# Fitting a nanobody to CutA

This site on the divalent-cation tolerance protein CutA mixes aromatic rings, acidic and basic side chains, and exposed loop backbone. A binder has to cover the nonpolar surfaces while finding partners for the polar groups that it shields from water.

Target sequence: MSQYMMIVTTTARMQDASRIAERLVEQHLAGCVQIAGPMLSTYRWENEIQRSEEYMVIIKSRADLYEQVETAIKEIHPYEVPEIVGINVEAGSNEYLGWLAGELRKEQM

Starting nanobody: QVQLVETGGGLVQPGGSLRLSCTASGYTFKNAVMNWVRQAPGKGLEWLSGINGSGGYIYYVDSVKGRFTISRDNAKNTLYLQMNSLQPDDTAVYFCARGAKRVGDIEAFKYWGQGTQVTVSS

The predicted pose of the binder on its target:
């Protein structure tokens, strides 16, 4: 059966997060996109520790769509190396996952 | 080594146009976020515009929005700034820059070109 996936990315601005969310839902690459924040991120970039405010973008999709989701995000993401990671959904309610399946692009084969 | 070289500056009358180029080497240009910054005489650095690797994300500060257009040709490792409707207060040295994680984070730009002078005068 289908393997669902929660995909996460982050942006510095709410407007950028919203643009990604709208693009993915419009393209049926996500059934739902939630934006949470602001949050504080600490990371090393160019050998210096950085602290910045970010928004988390939580994308409800399917594992076979991951590469299409990643490509769509990279096209419009303002970062040089955007965080884009997938987390498999181990369990979910049948009603919710059924709705999600109906909003996503159809599986090939 | 990362190298950025700006060209295309010069003297132009008010209302005129110039196209700046920034030729890049020493890194994977197509993946990099690129930026244009200017410094007017006696002033600090002003970030103007940025573009992600694909060209699908573009941002302009309000003072140049509608007049300036950033673009890139990844096959030629070149960043562009088309400047239209130039006014005397656009007079500045123009730099291309990179090295920050994201578009517009000017304090984190690590690599800069030498700059090209743009002078707008009647």
């Amino acid at each position: 059966m289908s393997q669902y996936m929660m995909i996460v990315t982050t942006t510095a601005r709410m407007q950028d997060a919203s643009r990604i969310a709208e693009r993915l839902v419009e393209q049926h690459l996500a059934g739902c996109v939630q934006i949470a924040g602001p949050m504080l991120s600490t990371y090393r970039w160019e050998n210096e520790i950085q602290r910045s405010e970010e928004y988390m973008v939580i994308i409800k999709s399917r594992a076979d769509l991951y590469e299409q989701v990643e490509t769509a995000i990279k096209e419009i993401h303002p970062y040089e190396v955007p965080e884009i990671v997938g987390i498999n959904v181990e369990a979910g309610s049948n009603e919710y996952l059924g709705w999600l399946a109906g909003e996503l692009r159809k599986e090939q084969m | 080594q990362v190298q950025l070289v700006e060209t295309g500056g010069g003297l132009v009358q008010p209302g005129g146009s110039l196209r700046l180029s920034c030729t890049a080497s020493g890194y994977t240009f197509k993946n990099a976020v690129m930026n244009w910054v200017r410094q007017a005489p006696g002033k600090g650095l002003e970030w103007l515009s940025g573009i992600n690797g694909s060209g699908g994300y573009i941002y302009y500060v309000d003072s140049v929005k509608g007049r300036f257009t950033i673009s890139r040709d990844n096959a030629k490792n070149t960043l562009y700034l088309q400047m239209n409707s130039l006014q005397p207060d656009d007079t500045a040295v123009y730099f291309c820059a990179r090295g920050a994680k994201r578009v517009g984070d000017i304090e984190a730009f690590k690599y800069w070109g030498q700059g090209t002078q743009v002078t707008v005068s009647s």

All structures and outcomes are computed, not measured, with each effect drawn from a comparison of modelled interfaces. Residues are numbered sequentially along each chain, without an antibody numbering scheme. Every substitution is in the nanobody, and each trial is compared with the parent sequence, the best design so far.

## 1. K101W

What happens when tryptophan replaces Lys101 in CDR3?

Predicted binding is reduced. Lysine lies against the target's Tyr43, Trp45 and Tyr79 and forms a salt bridge with its Glu54. Tryptophan keeps the aromatic contacts and reaches target Val81, but cannot pair with the acid. Binder Val33 and Gly99 also lose backbone hydrogen bonds, suggesting that bulk matters alongside charge.

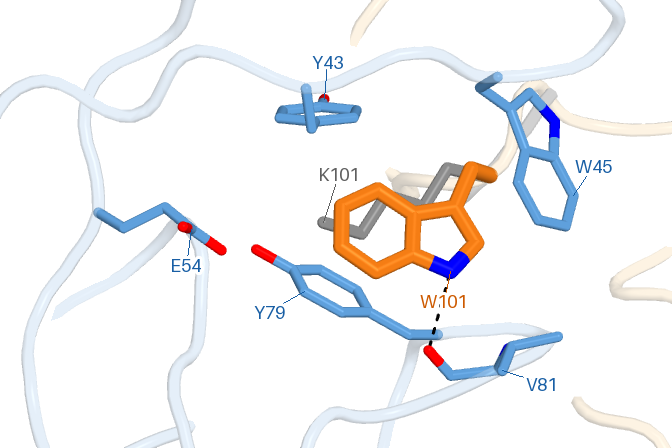
K101W near target Tyr43, Trp45, Glu54 and Tyr79, with the old side chain gray, the new one orange and target residues blue. The close-ups each come from a single predicted structure, whose polar contacts are dashed; the text goes by what most predictions agree on, which may be fewer bonds.

## 2. Y57L

Can leucine stand in for Tyr57 in CDR2?

The variant is a poorer predicted binder. Tyrosine hydrogen-bonds to CutA's Asp16 and rests against its Ile76, His77 and Pro78. Leucine has neither hydroxyl nor flat ring, a plausible handicap, although this variant cannot be placed reliably on the target.

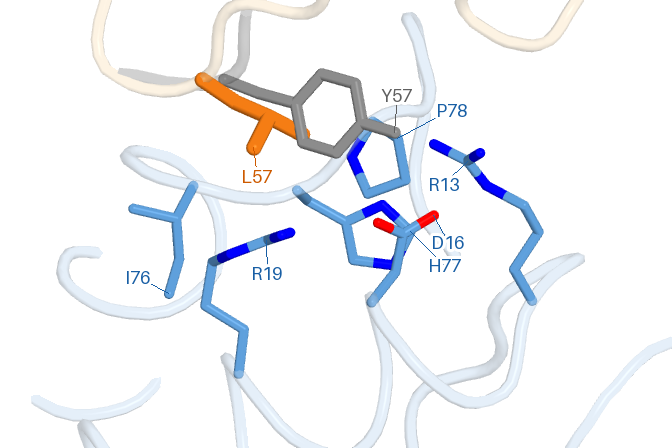
Y57L beside target Asp16, Ile76, His77 and Pro78.

## 3. N31T, N52Y, G99Y

How does the nanobody fare with Thr31 in CDR1, Tyr52 in CDR2 and Tyr99 in CDR3?

Predicted binding is greatly reduced, and no dependable pose emerges. In the parent sequence, Asn52 hydrogen-bonds to the backbone of target Glu75 and His77, the Gly99 backbone bonds to target Trp45, and Asn31 is peripheral. Large rings may crowd these close approaches, but the effects cannot be separated.

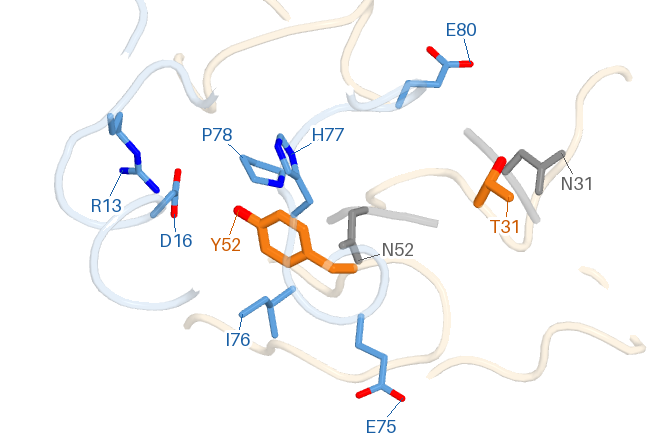
N52Y and N31T with target Glu75, His77 and Glu80.

## 4. N31H, Y59W, K101I

What follows from combining His31 and Ile101 with tryptophan at CDR2 position 59?

This is a much poorer predicted binder, with an uncertain placement. Isoleucine cannot reproduce the lysine's salt bridge to CutA's Glu54, and tryptophan enlarges the ring that lay against CutA's Arg13. Either could contribute, as could His31.

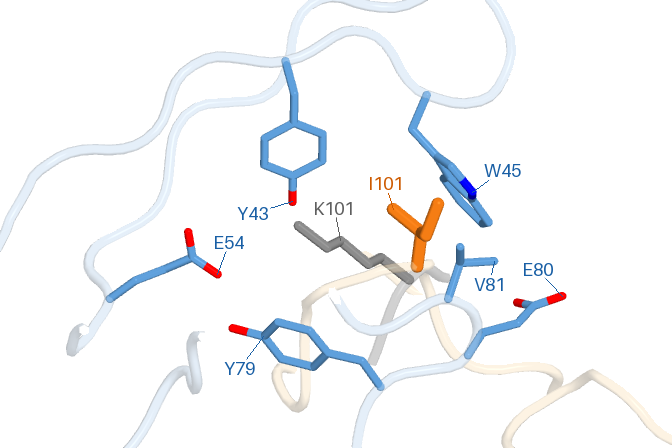
K101I among target Tyr43, Trp45, Glu54 and Tyr79.

## 5. N31K, K101R, R102E

What is the effect of Lys31 together with Arg101 and Glu102 in CDR3?

Together they reduce predicted binding. Arg101 retains the salt bridge and adds hydrogen bonds to target Tyr43 and Tyr79, while Lys31 only grazes target Glu80. Glu102 still meets Tyr79 but gives up the old arginine's contact with target Ala12, and binder Tyr59 leaves target Arg13. The losses may outweigh the new bonds.

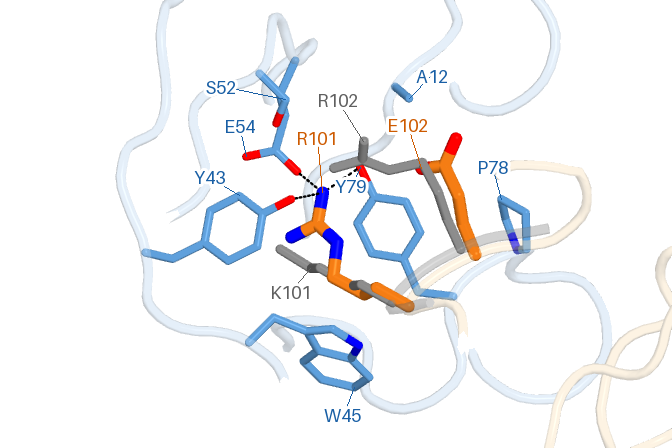
K101R and R102E with target Ala12, Tyr43, Glu54 and Tyr79.

## 6. V33I, G56L, R98H

How do Ile33 in CDR1, Leu56 in CDR2 and His98 in CDR3 affect the design?

Predicted binding is sharply reduced. In the parent sequence, Val33 and Arg98 both engage CutA's Glu80, and the Gly56 backbone bonds to its Arg19. Histidine, usually neutral, probably sacrifices the arginine's salt bridge, but the modelled complex is too uncertain to confirm this.

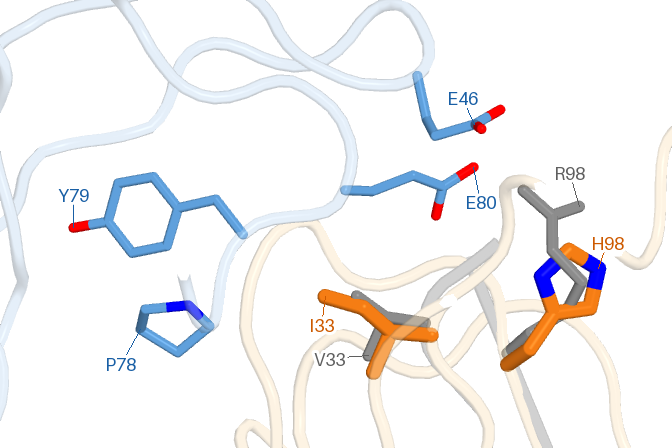
V33I and R98H near target Tyr79 and Glu80.

## 7. K101R

What does arginine at position 101 do on its own?

Predicted binding is improved, and K101R enters the parent sequence. Arginine preserves the aromatic packing, the salt bridge to target Glu54 and the backbone bond to target Glu80. It adds a hydrogen bond to target Tyr43, while binder Val103 settles against target Pro78. Its flat, positive guanidinium group plausibly suits rings bordered by an acid. The loss in trial 5 therefore appears to involve N31K, R102E or both.

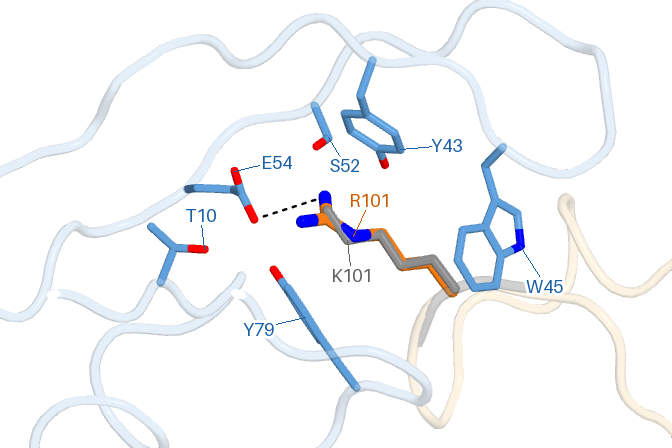
K101R among target Tyr43, Trp45, Glu54 and Tyr79.

## 8. N31Y, A100G, R102L

What comes of flanking Arg101 with glycine and leucine while introducing Tyr31?

The result is a far poorer predicted binder. Positions 31 and 100 remain marginal contacts. Leu102 keeps CutA's Tyr79 but misses its Ala12, and binder Gly99 loses its bond to CutA's Trp45. Added glycine flexibility might loosen CDR3, though no substitution is tested alone.

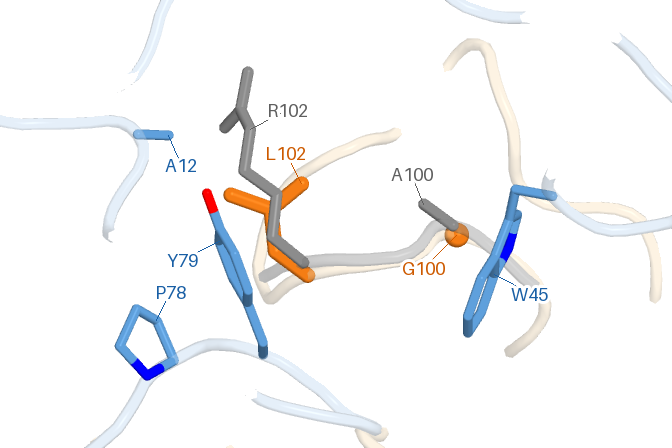
R102L and A100G with target Ala12, Trp45 and Tyr79.

## 9. Y57L, Y59F, Y111G

Can tyrosines 57, 59 and 111 give way to leucine, phenylalanine and glycine, respectively?

Predicted binding is greatly reduced, leaving no trustworthy pose. In the parent sequence, Tyr57 hydrogen-bonds to target Arg13 and Asp16, Tyr59 leans on that same arginine, and Tyr111 in CDR3 brushes target Glu46. Y57L was unfavorable alone, so it likely contributes here.

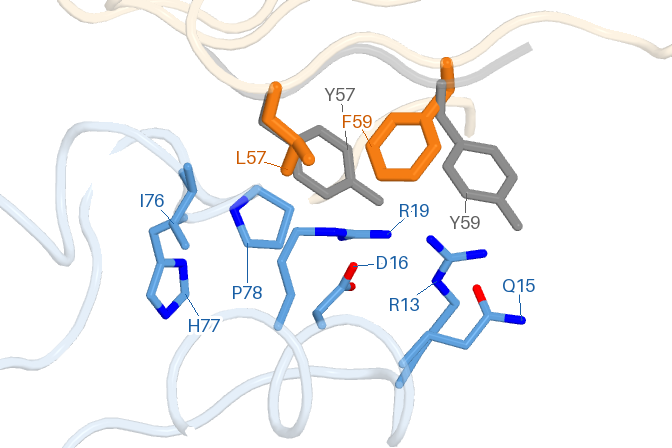
Y57L and Y59F beside target Arg13, Asp16 and Pro78.

## 10. S54T, Y59E, R102S

How do Thr54 and Glu59 in CDR2 perform alongside Ser102?

They give a better predicted binder, and all are carried forward. Glu59 replaces tyrosine packing with a salt bridge to CutA's Arg13. Thr54 keeps the bond to the backbone of target Glu75 and adds packing there, while binder Asn52 and Tyr111 gain hydrogen bonds to the target's Lys74 backbone and Glu46, respectively.

Against this, Ser102 lacks the contact with target Ala12, and binder Tyr57 parts from target Asp16. The new charge pair is a plausible source of the gain, but is not isolated.

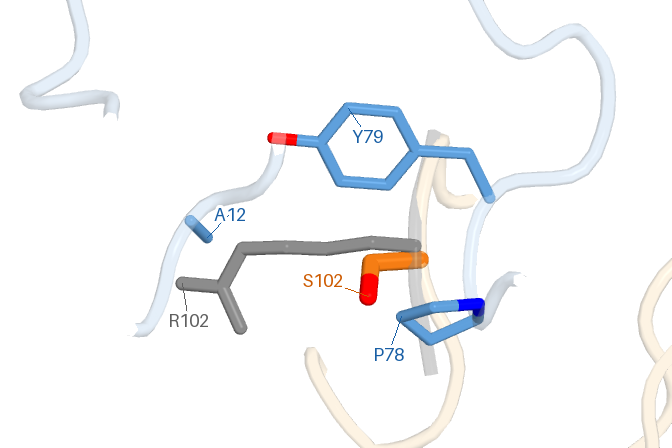
R102S near target Ala12, Pro78 and Tyr79.

## 11. V33F, A100W, R101L

What happens with the hydrophobic trio Phe33, Trp100 and Leu101?

Predicted binding is much reduced, and the variant's position is unresolved. Leucine removes the charge that paired with CutA's Glu54. The large rings may also crowd the target's Glu80 and Trp45, where small side chains sat before.

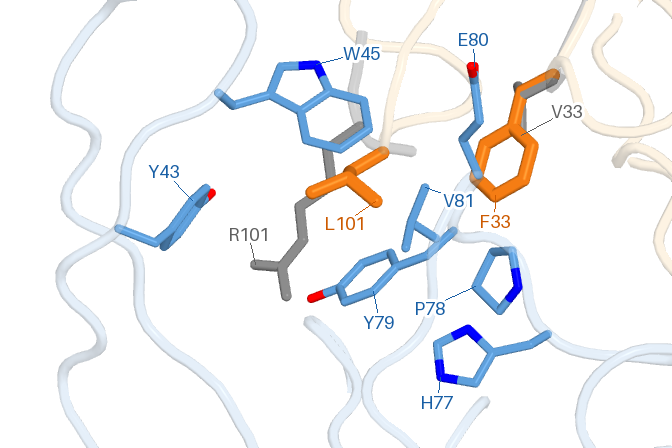
R101L and V33F, laid onto the earlier design's pose, with target Tyr43, Trp45, Tyr79 and Glu80.

## 12. A100F

How does phenylalanine compare with alanine at position 100?

It makes a much poorer predicted binder. Alanine only skims CutA's Trp45 and Glu80, whereas phenylalanine presses against its Trp45 and Glu46. Elsewhere, binder Val33 loses its bond to target Glu80, Asn52 its bond to target Lys74, and Tyr57 its contact with target His77. The ring seems to gain local packing by displacing the other loops.

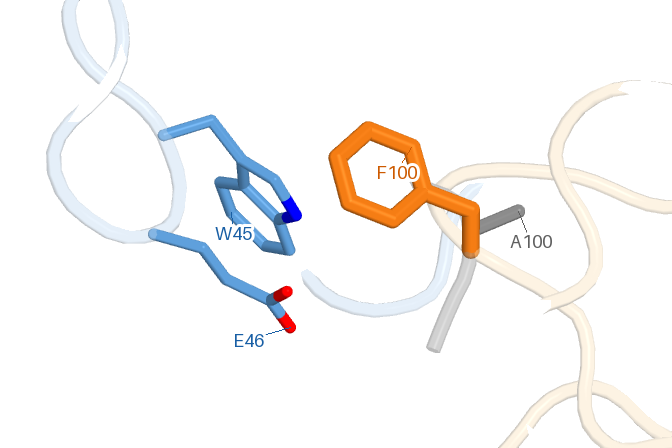
A100F beside target Trp45 and Glu46.

## 13. Y57T

Can threonine, which also carries a hydroxyl, replace Tyr57?

Predicted binding is strongly reduced, with no reliable geometry to inspect. Tyrosine hydrogen-bonds to CutA's Arg13 while covering its Ile76, His77 and Pro78. Taken with the leucine result, this suggests that the ring's reach and surface matter beyond simply being nonpolar or bearing a hydroxyl.

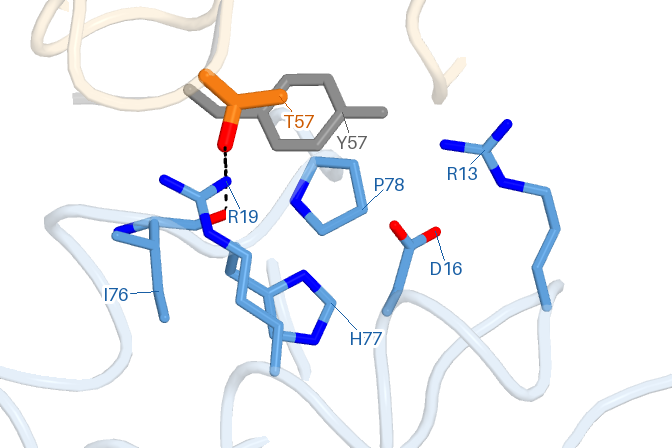
Y57T with target Arg13, Ile76, His77 and Pro78.

## 14. T54S, S102R, A108R

What results from restoring Ser54 and Arg102 while placing arginine at CDR3 position 108?

Predicted binding is improved, and this becomes the parent sequence. Arg102 regains target Ala12. Arg108 lies against target Gln50 and hydrogen-bonds to it, where alanine had no consistent contact. Ser54 gives up packing on target Glu75 but keeps its hydrogen bond. The arginines' reach may explain the gain, although their shares are unknown.

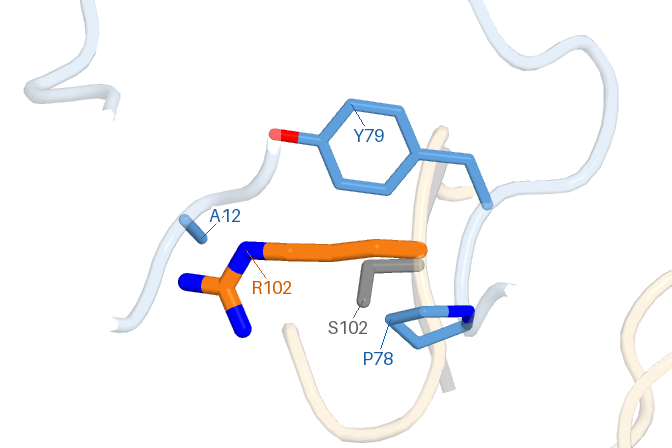
S102R near target Ala12, Pro78 and Tyr79.

## 15. A32H, S54Y, G56E

How does the design respond to His32 in CDR1 with Tyr54 and Glu56 in CDR2?

It becomes a far poorer predicted binder. His32 gains a hydrogen bond to CutA's Glu80, but Tyr54 trades serine's hydrogen bond for packing, and Glu56 brings negative charge close to CutA's Glu75. Binder Arg98 and Lys110 lose their salt bridges to target Glu80 and Glu46. Repulsion and crowding may both contribute.

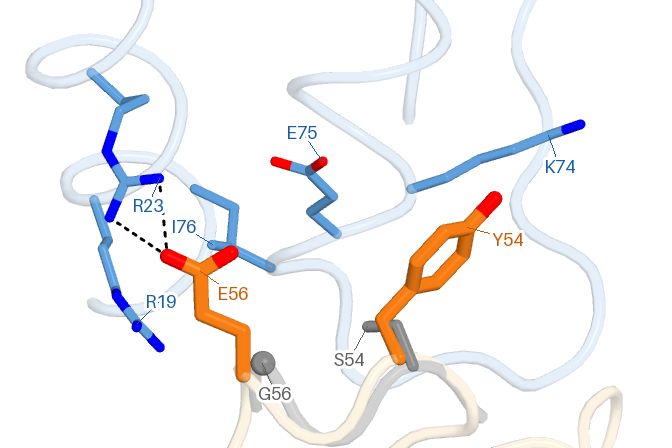
G56E and S54Y beside target Arg19, Lys74 and Glu75.

## 16. V33A, A100G, V103Y

What is the effect of the smaller Ala33 and Gly100 with the larger Tyr103 in CDR3?

Predicted binding is greatly reduced. In the parent sequence, Val33 and Val103 combine packing with backbone hydrogen bonds to target Glu80 and Pro78, respectively. Resizing them may disturb that fit, but without a credible pose the cause stays open.

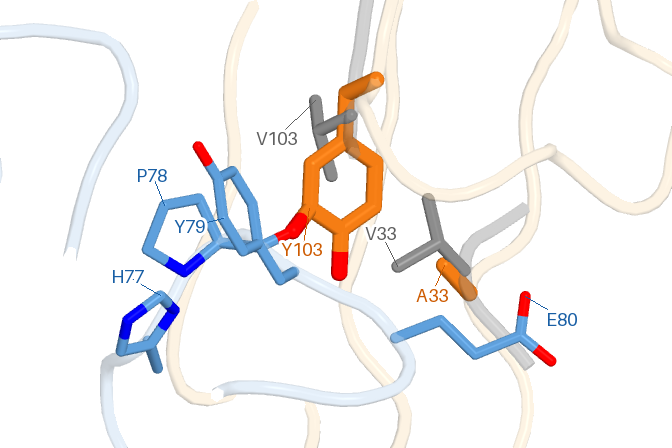
V33A and V103Y with target Pro78, Tyr79 and Glu80.

## What CutA asks of a binder

The best design comes from trial 14. It differs from the start by Y59E, K101R and A108R and is a far better predicted binder, with a confidently modelled interface.

Final nanobody: QVQLVETGGGLVQPGGSLRLSCTASGYTFKNAVMNWVRQAPGKGLEWLSGINGSGGYIEYVDSVKGRFTISRDNAKNTLYLQMNSLQPDDTAVYFCARGARRVGDIERFKYWGQGTQVTVSS

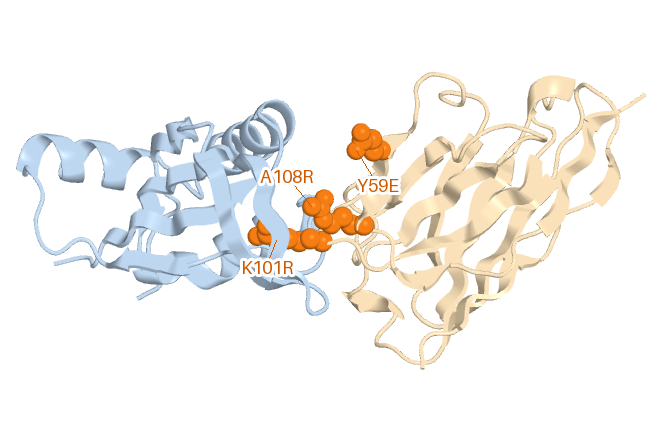
The whole final complex, with CutA pale blue, the nanobody pale orange and side chains that differ from the start as orange spheres.

In CDR3, the predictions favor arginine at 101, lying against the target's Tyr43, Trp45 and Tyr79 while pairing with its Glu54. Positive side chains at 98 and 110 meet target Glu80 and Glu46, and long arginines at 102 and 108 reach target Ala12 and Gln50.

In CDR2, they favor tyrosine at 57, glutamate at 59 opposite target Arg13, and small polar residues at 52 and 54 that bond to target backbone. Compact Val33, Gly99 and Val103 supply backbone hydrogen bonds of their own. Only positions 57, 100 and 101 are tested singly, so the other preferences are more tentative.

The predictions argue against uncharged replacements at 101, loss of the ring at 57 and a bulky ring at 100. Less certainly, they also disfavor large residues at close backbone contacts and an acid at 56 beside CutA's Glu75.